Client: My target is a MutT/NUDIX family protein from Planococcaceae. What is the site like?

Consultant: It spans several strands and neighboring loops, mixing aromatic, aliphatic and polar side chains. Every structure, gain, loss and neutral result we discuss is a computational estimate, not a measurement.

Client: Here is the target: MEMSNWKGAAGVCINEKNEVLLVLQGVPGEEKKWTVPAGGIEGAETVEQCCTREFFEETGLSVRVIEKLSTRAGEYEDSKVSFEVVYFKVEVTGGEIVLHREDEWIADVAWKPIAEIRELEMTYPDDAELIESLAVQ

And the starting nanobody: EVQLLESGGGLVQPGGSLRLSCAASGRTLNVVRMAWFRQAPGKERELVSEISNDDNTYYADSVKGRFTISRDNSKNTLYLQMNSLKPEDTAVYYCNAILLFNLRVHQYWGQGTLVTVSS

Structure prediction before any mutation:
């Protein structure tokens, strides 16, 4: 059995008040935690197109990619799954925050102050350092 | 969550054909891999065939050349075309899905559909 490869993108969006846009999410039956909007590549789209599409789908906001920030990668040997997530800095170009109440996996979409990021329960606590590095002085 | 529902099982004579379907519903965008397993009475569940998101396929040696796995993403449906069926193919066939969400692996199973190959 061969390794199955998953690729995706995440968007880090910070507004003029030094707030980052986060999604409170998790699978049913698990504790939901805060995460930057993210998801997997579909079809023939580029990783940048994946980022903007997932950001819109999860938050209702249209964004554009400004620059690549980093990549997170790993493997689950038992399941034969590898993954790669490219993080992008993004900025809002339109839309309004929309919470899809029928989506049992997402409980909230909100701007969160970066100064308080370490107090949030984050799915990936290491994202806090990246997000803090992008705060405007 | 993901829910999987198999259909298409039944009684068929040796040499016959059946097409199994597995309808997936719920949050299916994060599926990495889907598969068919089977379990005959008193035996362990065994992998029959699998298909990944990039359409790479695998077949157990016992079914190669006779079975074909495919999927229709527009209907969120996995198929198993079974040709040249033999009595030893008699089993409950299960649909299986592997998802990656928040960089964690989740596994889901259907309830199964019975295939009986008998004269």
């Amino acid at each position: 059995m061969e390794m199955s490869n998953w690729k995706g993108a995440a968007g880090v969006c910070i507004n003029e008040k030094n707030e980052v846009l986060l999604v409170l999410q998790g699978v049913p039956g698990e504790e939901k935690k805060w995460t930057v909007p993210a998801g997997g590549i579909e079809g023939a789209e580029t990783v940048e197109q994946c980022c903007t599409r997932e950001f819109f789908e999860e938050t209702g906001l249209s964004v554009r990619v400004i620059e690549k920030l980093s990549t997170r990668a790993g493997e689950y040997e038992d399941s034969k799954v590898s993954f790669e997530v490219v993080y992008f800095k993004v900025e809002v170009t339109g839309g309004e925050i929309v919470l899809h109440r029928e989506d049992e996996w997402i409980a909230d979409v909100a701007w969160k102050p970066i100064a308080e990021i370490r107090e949030l329960e984050m799915t990936y606590p290491d994202d806090a350092e990246l997000i803090e590095s992008l705060a405007v002085q | 969550e993901v829910q999987l529902l198999e259909s298409g099982g039944g009684l068929v004579q040796p040499g016959g054909s059946l097409r199994l379907s597995c309808a997936a519903s719920g949050r299916t965008l994060n599926v990495v891999r889907m598969a068919w397993f089977r379990q005959a009475p008193g035996k362990e569940r065994e992998l029959v065939s699998e298909i990944s998101n990039d359409d790479n396929t695998y077949y157990a040696d016992s079914v190669k050349g006779r079975f074909t796995i495919s999927r229709d993403n527009s209907k969120n449906t996995l198929y198993l075309q079974m040709n040249s069926l033999k009595p030893e193919d008699t089993a409950v066939y299960y649909c299986n899905a592997i998802l990656l969400f928040n960089l964690r692996v989740h596994q889901y199973w259907g309830q199964g559909t019975l295939v009986t190959v008998s004269s």

Numbering is sequential along each chain, not by an antibody scheme. The first trial changes binder Val105 to Pro. What happens?

Consultant: Val105, in CDR3, rests against target Tyr76, Ser79 and Val81. The replacement ranks better and becomes the working design. Proline keeps the Tyr76 and Ser79 contacts, and binder Asn30 gains a hydrogen bond to target Gly40's backbone. The rigid ring may steady the loop.

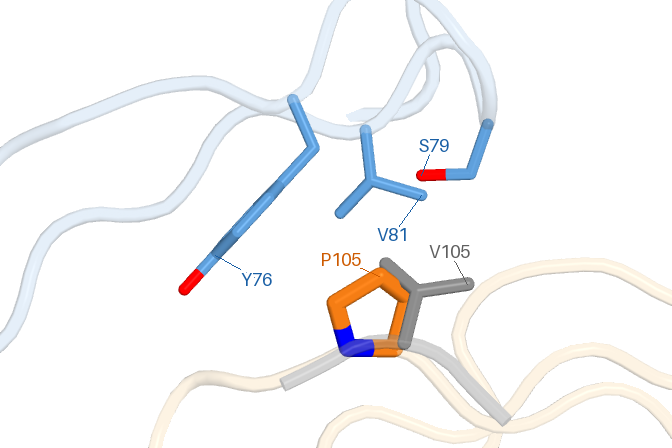
Val105 to Pro, with the old side chain gray, the new one orange, and target Tyr76, Ser79 and Val81 blue. Each close-up shows one of several predicted models, with close polar atoms joined by dashes; only those that persist from model to model count as bonds in the text.

Client: What about Arg27 to Tyr with Ser52 to His?

Consultant: Arg27, in CDR1, forms a salt bridge with target Asp103 and lies against target Trp105; Ser52, in CDR2, grazes target Ser4. Predicted binding is essentially unchanged, so neither is kept. Tyr27 loses the bridge and only brushes Trp105, while His52 meets target Glu2 and hydrogen-bonds to Ser4. A loss and a gain may cancel.

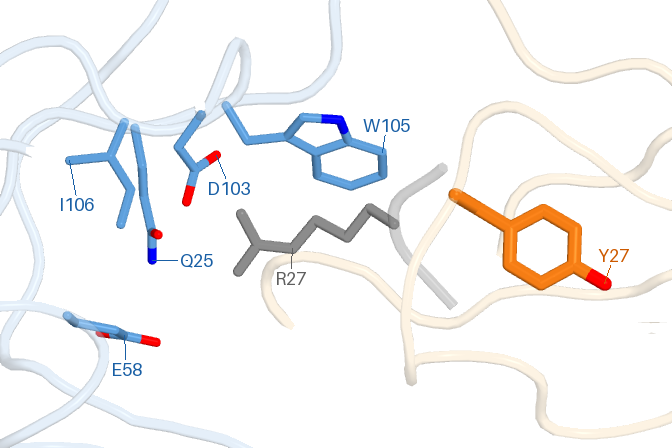
Arg27 to Tyr, near target Asp103 and Trp105.

Client: And Asn53 to Thr with Tyr108 to Asp?

Consultant: Asn53, in CDR2, lightly touches target Asn5 and Trp6; Tyr108, in CDR3, skims target Val27 and Trp105. The pair ranks worse and is dropped. Neither new residue holds a steady contact, and binder Asn30, Val32 and His106 lose contacts too. The light contacts may help seat the binder, but the two effects cannot be separated.

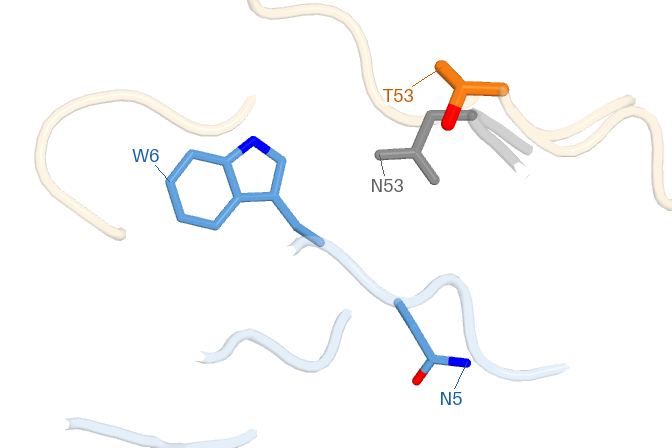
Asn53 to Thr, beside target Asn5 and Trp6.

Client: How does Leu103 to Tyr fare?

Consultant: Leu103, in CDR3, nestles among target Trp6, Arg72, Phe83, Val85 and Tyr124, its backbone hydrogen-bonding to Tyr76 and Tyr124. The trial ranks about the same, so leucine stays. Tyrosine loses Trp6 and the bond to Tyr124 but keeps the rest, suggesting that this pocket accepts another large side chain.

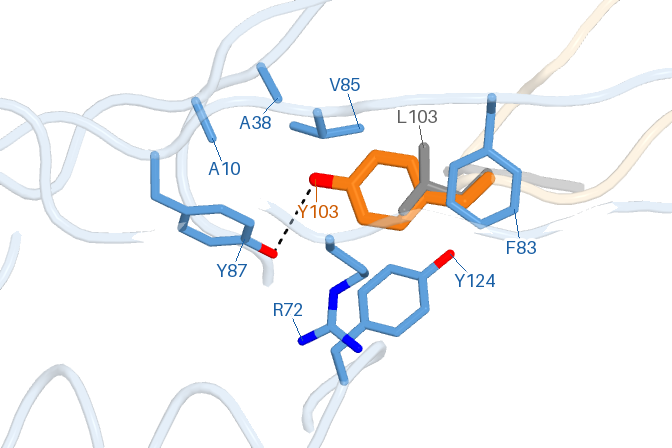
Leu103 to Tyr, among target Arg72, Phe83, Val85 and Tyr124.

Client: What does Asn102 to Arg do?

Consultant: This CDR3 asparagine hydrogen-bonds to target Gln25 and touches Thr123 and Tyr124. Predicted binding is reduced, and Asn102 remains. Arginine keeps Thr123 and a backbone bond to Tyr124 but loses the Gln25 bond, which probably needs the short amide's geometry.

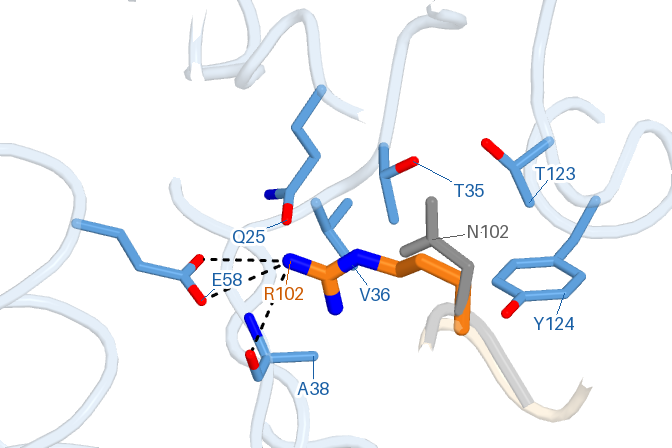
Asn102 to Arg, near target Gln25, Thr123 and Tyr124.

Client: And Arg27 to Tyr alone?

Consultant: Arg27 again starts against target Asp103 and Trp105. This ranks worse than the working design, so arginine stays. Tyrosine contacts Trp105 but cannot form the salt bridge, the likely cost. That suggests His52 compensates in the earlier pairing.

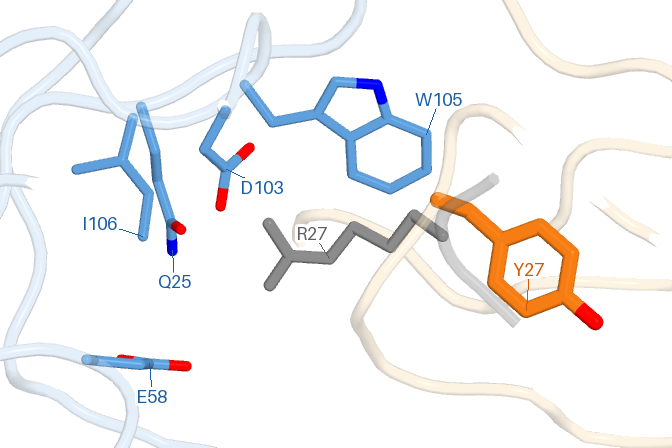
Arg27 to Tyr, with target Gln25, Asp103 and Trp105.

Client: What comes of Leu103 to Thr?

Consultant: Leucine occupies the pocket lined by target Trp6, Arg72, Phe83, Val85 and Tyr124. The replacement ranks worse and is discarded. Threonine adds hydrogen bonds to Arg72 and Tyr124 but no longer reaches Val85. Those bonds apparently do not repay the lost nonpolar bulk.

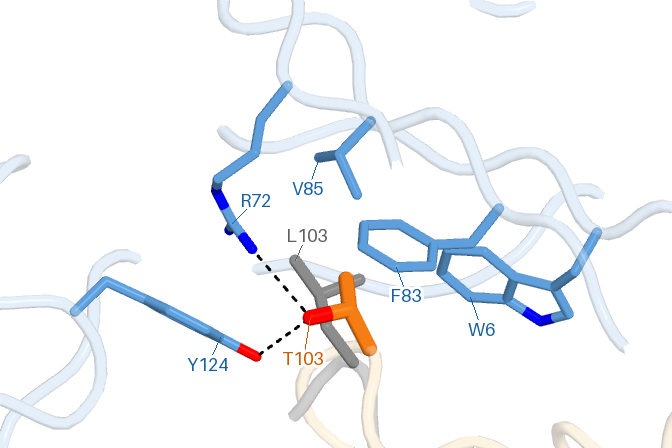
Leu103 to Thr, among target Trp6, Arg72, Phe83, Val85 and Tyr124.

Client: What about Asn56 to Ser?

Consultant: Asn56, in CDR2, has no lasting contact with the target. Predicted binding is reduced, so it stays. Serine makes none either, and binder Asn30 loses its bond to target Gly40. The local contacts do not explain this result.

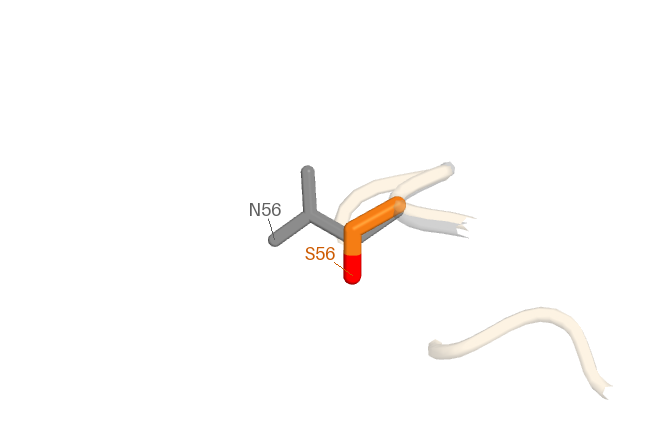
Asn56 to Ser, with the old binder laid onto the new pose and no target residue close enough to draw.

Client: And Leu103 to Asn?

Consultant: Leucine's neighbors include target Trp6, Phe83 and Val85. Asparagine ranks worse and is not kept. It hydrogen-bonds to target Tyr76 and touches Tyr124, but gives up the other pocket contacts. The pose shifts, and binder Arg33 loses its bonds to target Ser4, Ser79 and Lys80. As with threonine, a small polar group seems ill suited here.

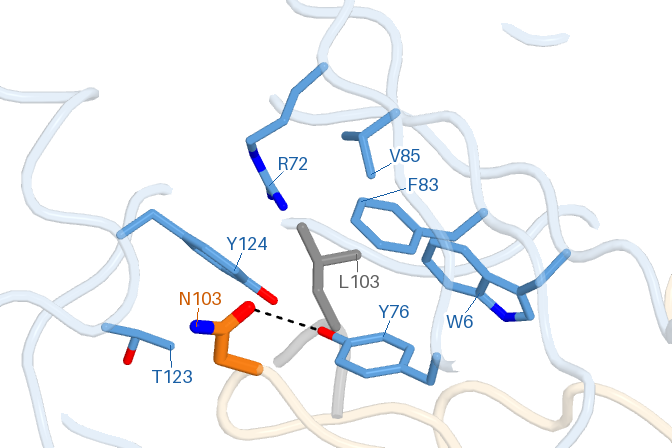
Leu103 to Asn, near target Tyr76, Phe83 and Tyr124.

Client: How does Pro105 to Ser turn out?

Consultant: Proline sits against target Tyr76 and Ser79. Serine ranks far worse, so proline remains. No reliable pose emerges, leaving no contacts to interpret; a looser loop is one possible cause.

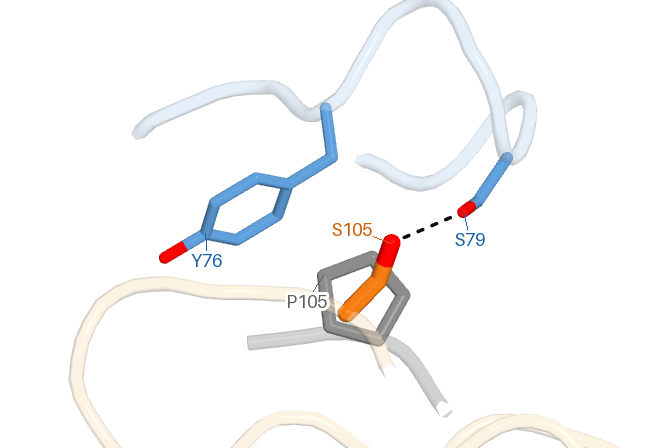
Pro105 to Ser, beside target Tyr76 and Ser79.

Client: What about Leu100 to Met?

Consultant: Leu100, in CDR3, leans on target Trp6 and Phe83. Predicted binding is improved, and Met100 joins the working design. It touches the same rings, while binder Val2 gains contact with target Trp105 and binder Arg104 with target Tyr76; binder Val32 loses target Ser4. The flexible nonpolar chain may let its surroundings settle better.

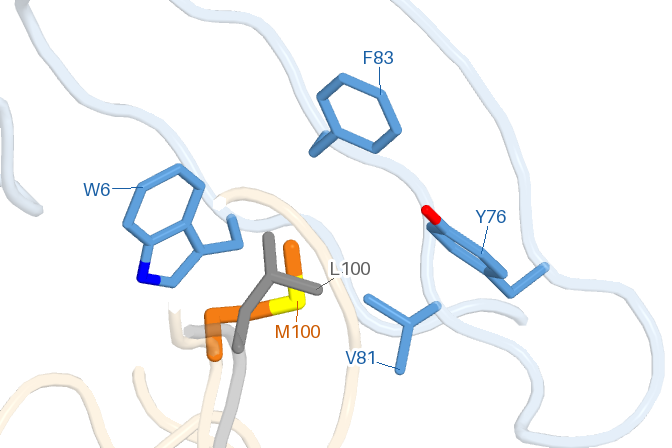
Leu100 to Met, near target Trp6, Tyr76, Val81 and Phe83.

Client: And Ser52 to Asp with Leu103 to Tyr?

Consultant: Ser52 grazes target Ser4, and Leu103 fills the pocket around target Phe83 and Val85. The pair ranks better, and both are carried forward. Asp52 still only brushes Ser4. Tyr103 reaches target Ala38 and hydrogen-bonds to target Tyr87, while binder Met100 gains target Val81. Fuller packing may help, but tyrosine alone is neutral in the Leu100 design and Asp52 is untested alone, so neither earns sole credit.

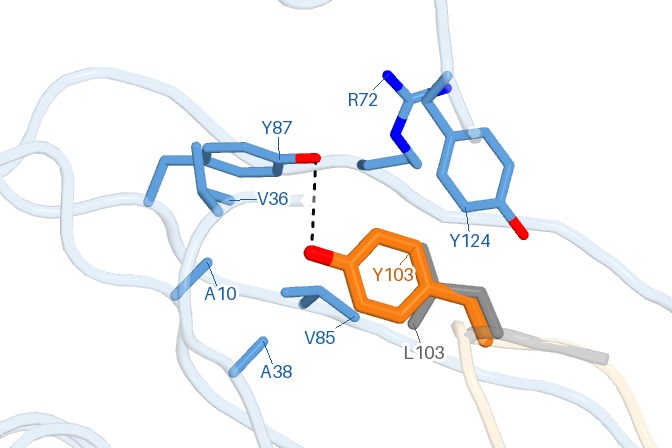
Leu103 to Tyr, among target Ala38, Arg72, Val85, Tyr87 and Tyr124.

Client: What does His106 to Tyr do?

Consultant: His106, in CDR3, touches target Val27. The ranking is about level, so histidine stays. Tyrosine keeps Val27 and adds a hydrogen bond to target Glu30, which perhaps gains little over bonding with water.

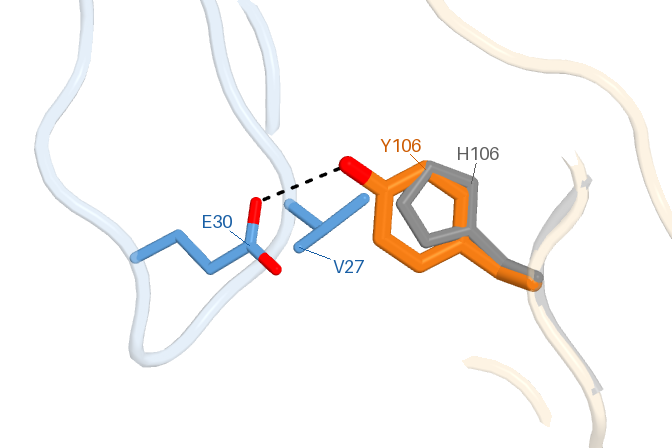
His106 to Tyr, beside target Val27 and Glu30.

Client: And Pro105 to Gln?

Consultant: Proline still rests on target Tyr76 and Ser79. Predicted binding is greatly reduced, and the working design stands. Glutamine touches Tyr76 and hydrogen-bonds to Ser79, though binder Arg104 loses Tyr76. Since proline also outranks valine and serine, its backbone constraint probably matters more than an added bond.

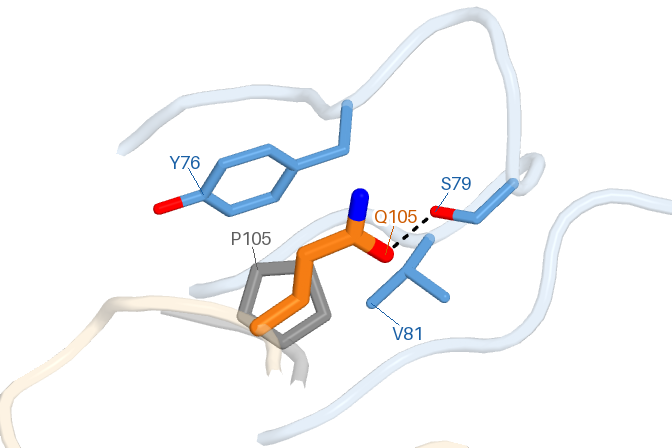
Pro105 to Gln, near target Tyr76, Ser79 and Val81.

Client: What about Arg104 to Lys?

Consultant: Arg104, in CDR3, lies along target Tyr76. Predicted binding is effectively unchanged, so arginine is retained. Lysine makes the same contact, suggesting that either long, positive side chain serves.

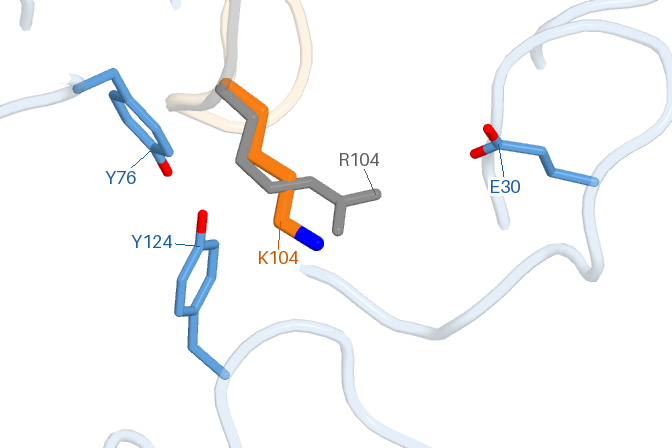
Arg104 to Lys, near target Glu30, Tyr76 and Tyr124.

Client: Which design is best overall?

Consultant: The one carrying Ser52 to Asp, Leu100 to Met, Leu103 to Tyr and Val105 to Pro. It ranks far better than the start, and its predicted interface is confident.

Its sequence is: EVQLLESGGGLVQPGGSLRLSCAASGRTLNVVRMAWFRQAPGKERELVSEIDNDDNTYYADSVKGRFTISRDNSKNTLYLQMNSLKPEDTAVYYCNAILMFNYRPHQYWGQGTLVTVSS

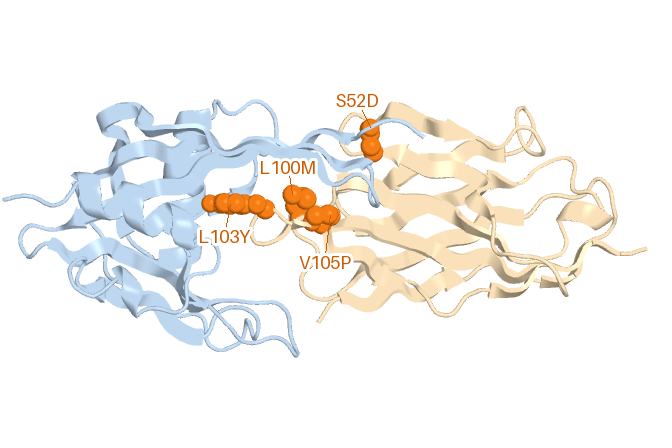
The whole final complex, with the target pale blue, the binder pale orange, and side chains that differ from the start as orange spheres.

Client: So what does this target want from a binder?

Consultant: The predictions favor an interface carried by CDR3. Binder position 100 suits flexible, nonpolar methionine against target Trp6, Val81 and Phe83. Position 103 needs bulk, leucine or tyrosine, with tyrosine accompanying Asp52 in the best design. Position 105 strongly favors proline, and 102 favors asparagine bonded to target Gln25. In CDR1, arginine at 27 pairs with target Asp103. Binder Phe101, against target Trp105, and binder Arg33, with its hydrogen bonds, also contribute contacts, though neither is varied.

The predictions argue against small polar residues at binder 103, serine or glutamine at 105, arginine at 102, and giving up the salt bridge. Even peripheral replacements can cost something, and an extra hydrogen bond is no dependable substitute for packing and loop shape.